Designing a nanobody against a putative archaeal small heat shock protein

A tyrosine flanked by acidic residues marks the binding site on this target, a putative small heat shock protein from Archaea. Its ring offers a broad surface for packing, and its hydroxyl can form hydrogen bonds. The structures and binding effects that follow are all computed; none is measured.

The target sequence, possibly a single domain, is: MADVLRLSPAICAYPDDAYENLKIEVVLPGVEKKDISFKVVEDGFYIRATKEGVEYADSYAVCCPISPEKATATYSNGVLKVTVPYQQPFEKAVDVKID

The starting binder, a nanobody, is: QVQLVESGGGLVQAGGSLRLSCAASGSTDGIVVAGWYRQAPGKQRELVATIRSSGRTAYADSVKGRFTISRDNAKNTVYLQMNSLKPEDTAVYYCRHVKLLRGWLVYYWGQGTQVTVSS

Predicted structure:
Amino acid sequence: MADVLRLSPAICAYPDDAYENLKIEVVLPGVEKKDISFKVVEDGFYIRATKEGVEYADSYAVCCPISPEKATATYSNGVLKVTVPYQQPFEKAVDVKID
Amino acid sequence: QVQLVESGGGLVQAGGSLRLSCAASGSTDGIVVAGWYRQAPGKQRELVATIRSSGRTAYADSVKGRFTISRDNAKNTVYLQMNSLKPEDTAVYYCRHVKLLRGWLVYYWGQGTQVTVSS
């Protein structure tokens, strides 16, 4: 197996000014867009990215439920920028039928 | 529950000033940010200013230097001082608070107060 340097990338995750969206920035110097895997779940996110001889990987838990299906992302100058809206209470609530 | 009541709106000539108030009542523990939004007829509601529990403020570019958001914690009241008003500031202004409650960000809105700026 070839030697690969495994690093945790620099990550900032913070709410926007109005607490409507989680803002995520991941610094991935020298990584091409096609080599980035970024996954979001309701309580966190996962990053894996590779370049010659290097694997960036980390996971991050978030304070408040987010909406993975509404996430958007851009990648420029070695920085991945992701925006994910927070869930509002009862957004996915279901009335339970009572028999 | 948090109840928000805005006041201070009205009719003012261009170049004038108004101060909006947003009085909060009920269970106000855990408010992480308060803000003002506005909605002009036929337009989408837009963020105007925010103030975090830390005191950090932020403003929309269109109001920077003219509007100041502030808070009086003893009165549970958030203010928007609006100076150098322009006709394009005409809108219904809404107060919003965000409360962190048991791991959720819960949004509370006021009823809105009309601001009309005549030229």

Numbering runs sequentially along each chain rather than following an antibody scheme. The site comprises the target loops D17–E20, C63–P65 and Y86–P89. Each step makes replacements in the binder and is compared with the working design, the best so far.

The first step, R52H in CDR2, is predicted to improve binding. The arginine lies against target Y19 and hydrogen-bonds to the backbone of target P15 and D16. Histidine gives up those bonds but both touches and hydrogen-bonds to Y19, suggesting that a compact polar ring suits this spot. H52 enters the working design.

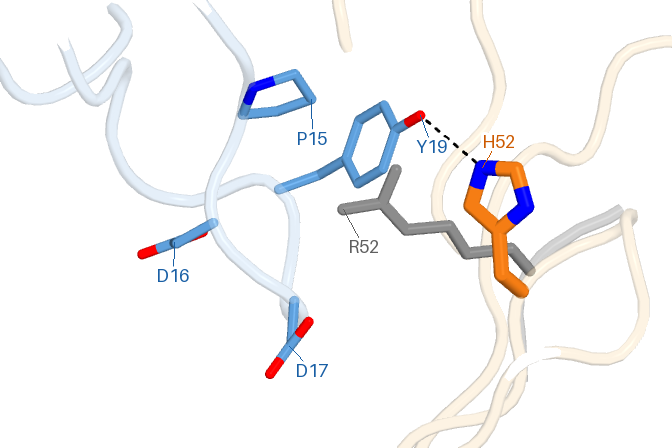
R52H near target P15, D16, D17 and Y19, with the old side chain gray, the new one orange and target residues blue. Throughout, dashed lines are the polar contacts of just the one model drawn; only those that persist from model to model count as bonds in the text.

For V33I/G103P, in CDR1 and CDR3, the computed effect is negative. Isoleucine meets target Y19 as valine does. Proline rests on target P65, where glycine only grazes C63–P65. Binder W104 gains target F90, but binder L47 loses target A18. Added bulk or a stiffer loop may shift the binder, and the pair is dropped.

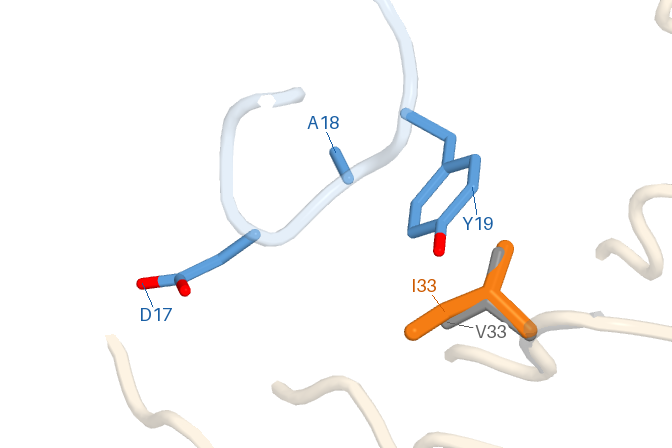
V33I beside target D17, A18 and Y19, with the old binder overlaid on the new pose.

If W104S is introduced into CDR3, binding is expected to weaken. Tryptophan spreads across target P65, Q87, Q88 and P89, whereas serine merely brushes C64 and P65. Prolines stack well against aromatic rings, and a small polar group probably cannot replace that surface. W104 stays.

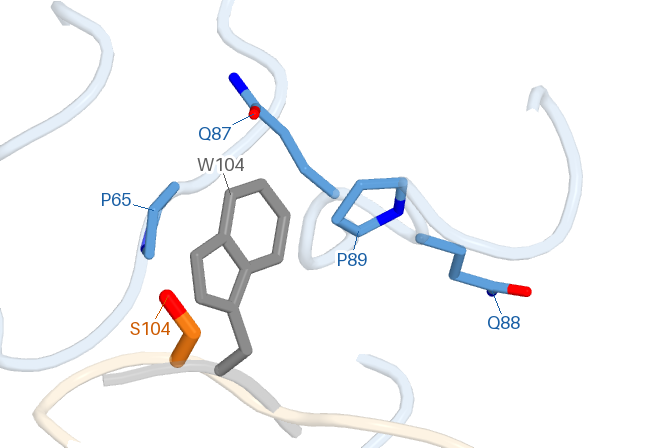
W104S with target P65, Q87, Q88 and P89.

Relative to the working design, L105G in CDR3 is predicted to bind far worse. Leucine nestles among target Y19, C64 and Y86. With glycine, the model finds no reliable placement for the binder, so new contacts cannot be read. The likely cause is the loss of a hydrophobic anchor, and leucine is retained.

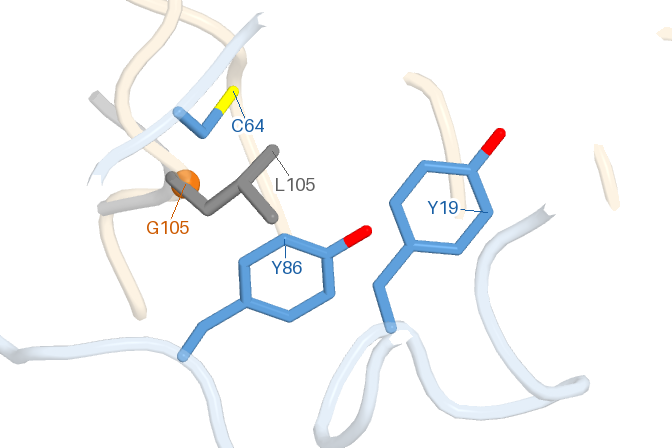
L105G overlaid on the earlier design's pose, with target Y19, C64 and Y86.

The computed effect of Y107R, also in CDR3, is flat. Tyrosine hydrogen-bonds to the backbone of target Y19 and leans on target Q88. Arginine still leans on Q88 and hydrogen-bonds there instead. One polar interaction seems to offset the other, and Y107 remains.

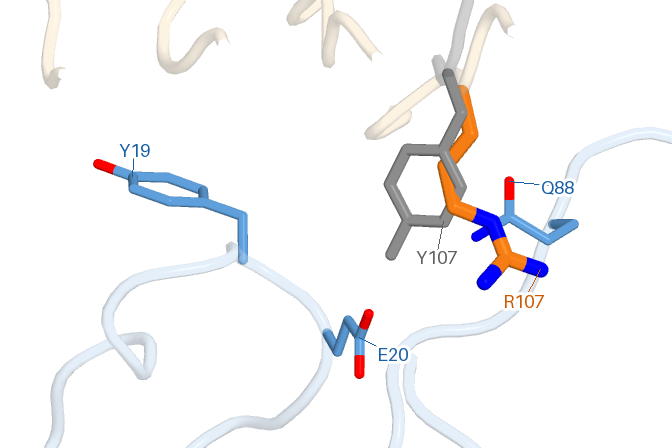
Y107R with target Y19, E20 and Q88.

With V33I/Y107R, binding is expected to weaken. I33 keeps the contact with target Y19, while R107 touches target Q88 but now makes no hydrogen bond. Since Y107R alone is neutral, suspicion falls on the larger side chain at 33, at least in this combination. Neither replacement is kept.

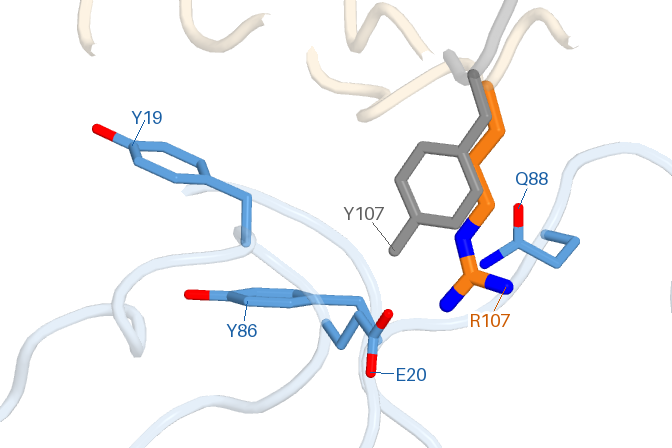
Y107R with target Y19, E20, Y86 and Q88.

L105Y is predicted to bind better than the working design. Tyrosine preserves leucine's contacts with target Y19, C64 and Y86 and also reaches C63, while its backbone hydrogen-bonds to target Q88. A flat ring appears to fill this aromatic and sulfur-rich patch more completely. Y105 is carried forward.

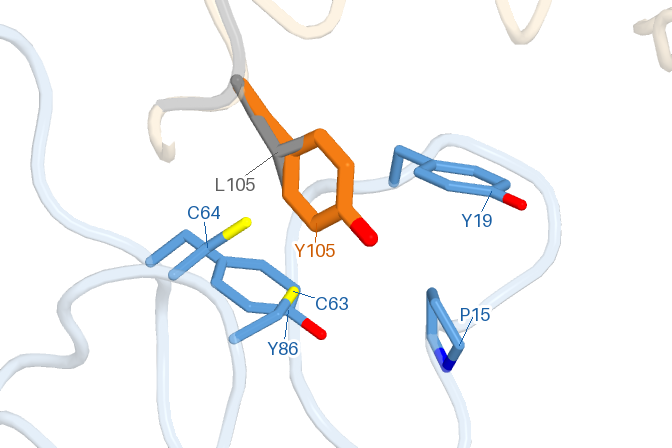
L105Y among target P15, Y19, C63, C64 and Y86.

For A58K/Y105W, the computed outcome is negative. Lysine at CDR2 position 58 touches target D17 as alanine does, with no salt bridge despite the opposite charges. Tryptophan reproduces the contacts of Y105. The contacts therefore do not explain the loss, nor can it be assigned to either replacement. Both are set aside.

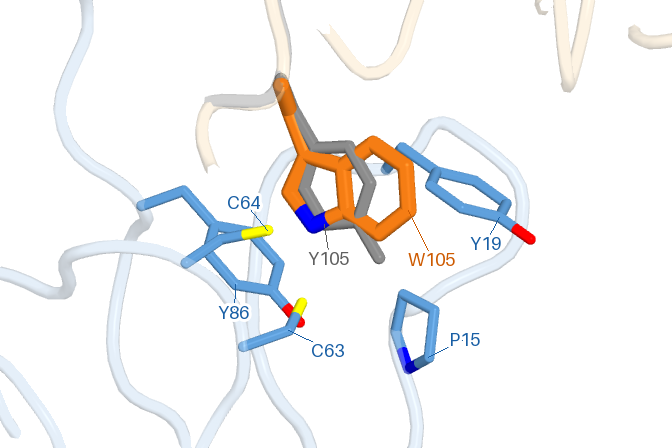
Y105W among target P15, Y19, C63, C64 and Y86.

If Y105I is introduced, predicted binding weakens. Isoleucine keeps target Y19, C64 and Y86 and the backbone bond to Q88, but, like leucine, falls short of C63. This supports the idea that the ring's reach matters beyond hydrophobicity alone. Y105 stays.

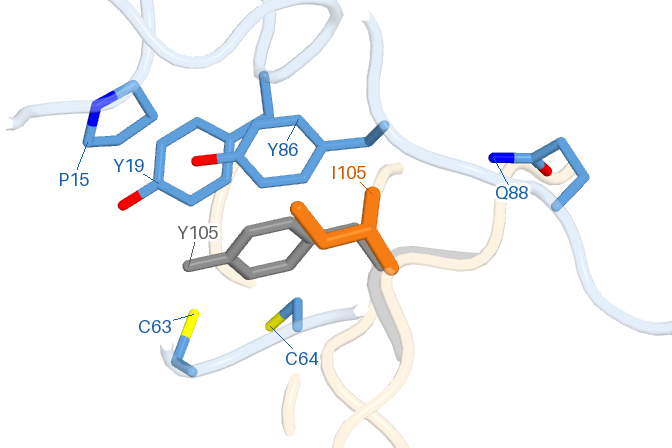
Y105I with target P15, Y19, C63, C64, Y86 and Q88.

R56K, in CDR2, is predicted to bind about as well as the working design. Arginine forms a salt bridge with target D17, which lysine scarcely reaches. The bridge seems to contribute little, perhaps because water competes for the charged groups. R56 is left in place.

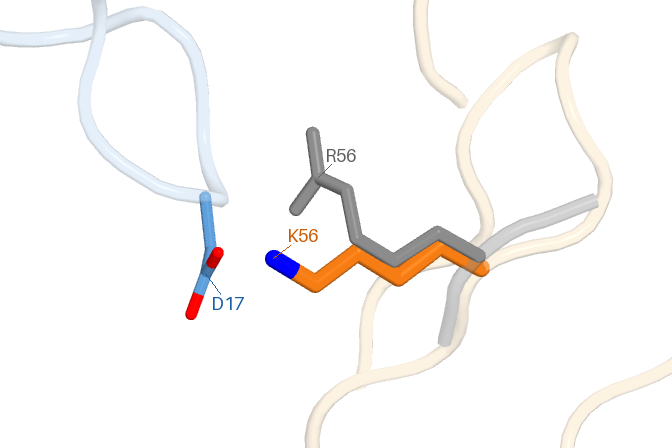
R56K beside target D17.

The computed effect of Y105F/Y107N is positive. Phenylalanine keeps all the contacts of Y105, so the hydroxyl appears dispensable. Y107, which in the working design also touches target E20, gives way to an asparagine that loses Y19 and E20 but retains the contact and backbone bond with target Q88.

Nearby, binder R96 trades its salt bridge with E20 for a hydrogen bond to the Y19 backbone, and binder Y37 settles against E20. The smaller residue at 107 may make room for this rearrangement, though neither replacement can take sole credit. Both enter the working design.

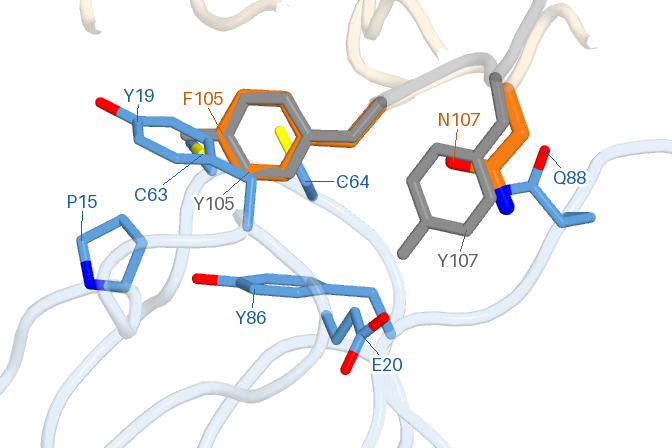
Y105F/Y107N with target P15, Y19, E20, C63, C64, Y86 and Q88.

With T28I in CDR1, binding is expected to stay about the same. Neither side chain makes lasting contact with the target, so the added hydrophobic surface presumably has nothing to bury itself against. T28 remains.

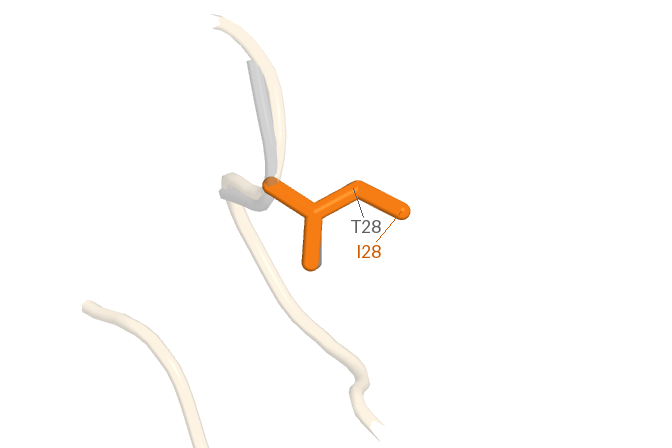
T28I, with no target residue close enough to be drawn.

Relative to the working design, H52R/L101D is predicted to bind about the same. Arginine again bonds to the backbone of target P15 and D16 in place of the hydrogen bond to Y19. CDR3 position 101 stays clear of the target with either residue. Histidine's earlier advantage may depend on context, or D101 may offset its loss indirectly. The working design is unchanged.

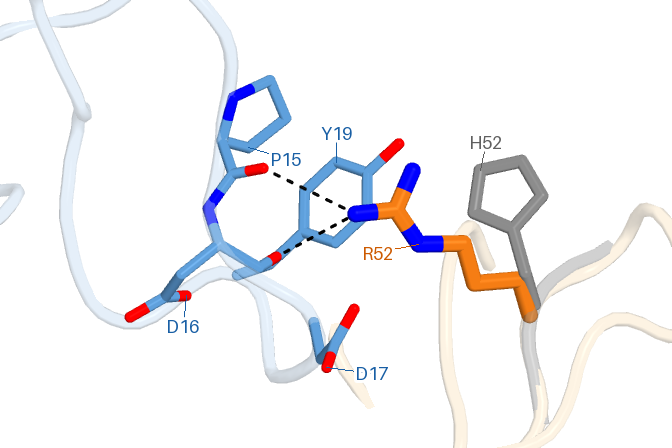
H52R near target P15, D16, D17 and Y19.

For V32D/G103I, the computed outcome is strongly negative. In CDR1, aspartate replaces a nonpolar contact with target Y19 by a charged one, on an already acidic loop. I103 presses on target P65, and binder W104 and V106 reach target F90. N107 gains a hydrogen bond to Q88, but binder R96 and V98 lose Y19, and Y37 no longer lies against E20. Charge, bulk or both may unsettle the grip around Y19, and the pair is discarded.

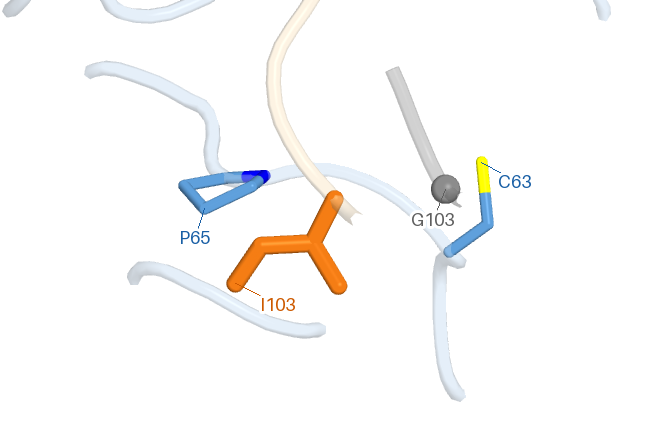
G103I beside target C63 and P65.

If L100Q/N107I is introduced into CDR3, binding is expected to weaken sharply. Glutamine sits against target C64, which leucine only skims. Isoleucine still touches target Q88 but lacks the backbone hydrogen bond, and binder R96 loses its bond to Y19. A polar group beside the cysteine or a branched residue at 107 could disturb the loop. Neither is adopted.

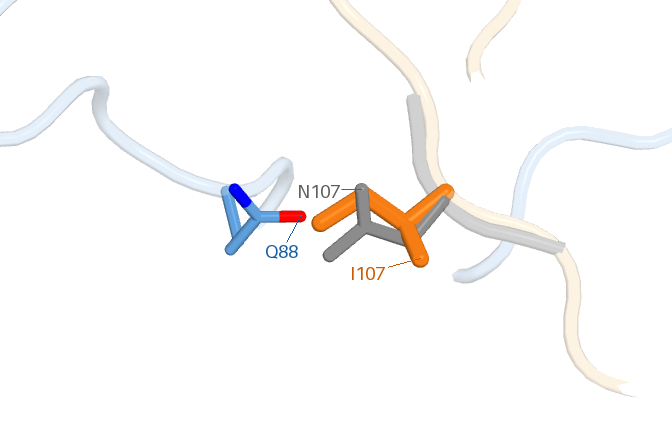
N107I beside target Q88, with the old binder overlaid on the new pose.

T50I/R96Y, in CDR2 and CDR3, is predicted to bind far worse. Position 50 moves its contact from target A18 to D17. Tyrosine at 96 touches A18 and bonds to its backbone, but loses arginine's bond to Y19, while binder F105 gains target P15. Extra bulk and the loss of a positive charge near the acidic loop are both plausible causes. T50 and R96 stay.

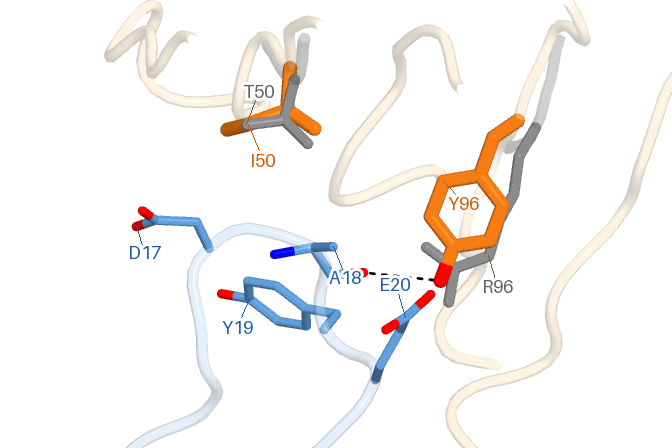
T50I/R96Y with target D17, A18, Y19 and E20.

The computed effect of H52F is strongly negative. Phenylalanine touches target D17 and Y19 but cannot hydrogen-bond through its side chain. Binder F105 gains target P15, while L47 and T50 lose A18 and A58 loses D17. Both histidine and arginine make hydrogen bonds here, so the position appears to need a polar group. H52 is retained.

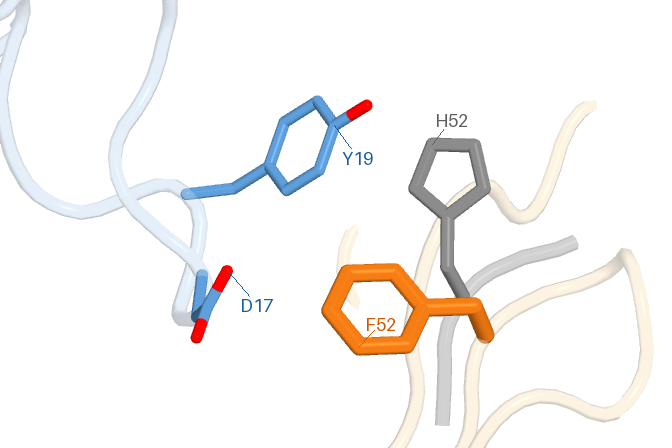
H52F beside target D17 and Y19.

With A58K/G103I, binding is expected to fall steeply. Lysine again touches target D17 without a salt bridge, and isoleucine meets target P65. Binder W104 gains F90 but loses Q88, L47 loses A18, and R96 loses its bond to Y19. The shift of W104 toward F90 accompanies every replacement of G103, hinting that a side chain there displaces the loop, although none is tested alone. The pair is dropped.

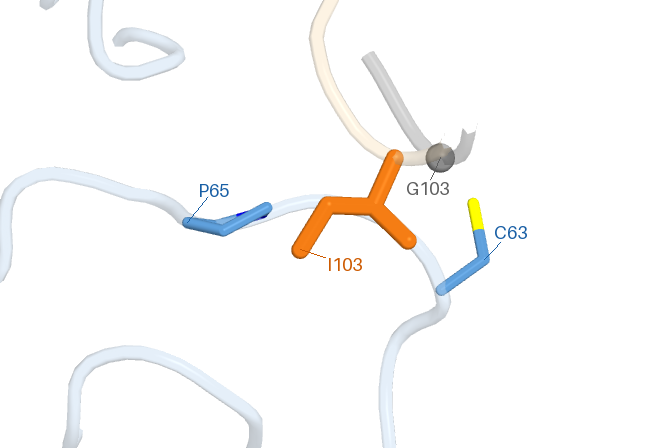
G103I with target C63 and P65.

V106H, in CDR3, is predicted to bind worse than the working design. Histidine touches target P89 as valine does, but binder F105 and N107 lose their backbone bonds to target Q88, and N107 no longer lies against it. A different N107–Q88 hydrogen bond and a restored R96–E20 salt bridge evidently do not compensate. Valine may hold the backbone in better register, and it stays.

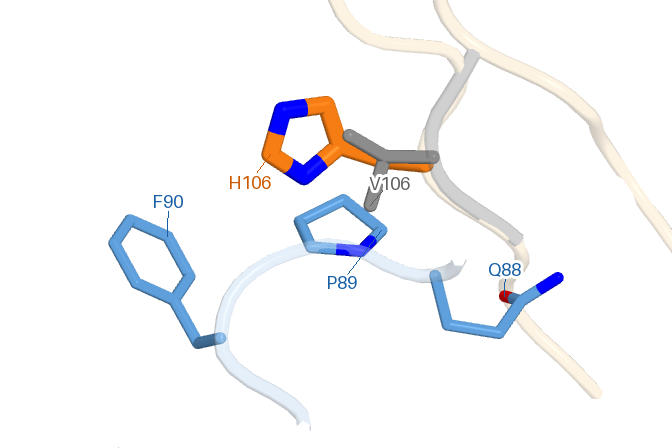
V106H with target Q88, P89 and F90.

The best design overall carries R52H/L105F/Y107N. It has a confidently modelled interface and is predicted to bind far better than the starting nanobody.

Its sequence is: QVQLVESGGGLVQAGGSLRLSCAASGSTDGIVVAGWYRQAPGKQRELVATIHSSGRTAYADSVKGRFTISRDNAKNTVYLQMNSLKPEDTAVYYCRHVKLLRGWFVNYWGQGTQVTVSS

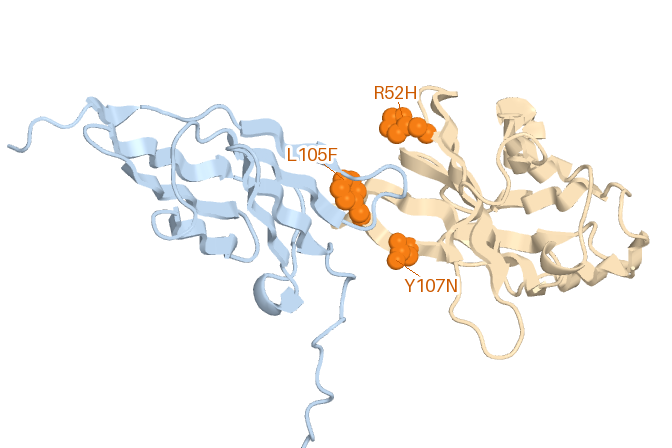
The final complex, with the target pale blue, the binder pale orange and side chains that differ from the start shown as orange spheres.

The predictions favor a binder that surrounds target Y19 and anchors CDR3 beside it. Binder position 105 does best with a single aromatic ring, phenylalanine or tyrosine, against target Y19, C63, C64 and Y86. Position 104 calls for a broad side chain such as tryptophan over target P65 and Q87–P89. Position 52 needs hydrogen-bonding ability, with histidine favored over arginine in the one direct comparison. Valine at 106 and asparagine at 107, alongside F105, go with backbone bonds to target Q88. Evidence from paired replacements also supports keeping valines at 32 and 33, threonine at 50, arginine at 96 and glycine at 103.

The predictions argue against shrinking 104 or 105, placing a nonpolar ring at 52 or putting histidine at 106, and more tentatively against adding negative charge beside target Y19 or bulk at 103. They offer little reason to pursue salt bridges to target D17 or E20 at the expense of close packing and backbone hydrogen bonds.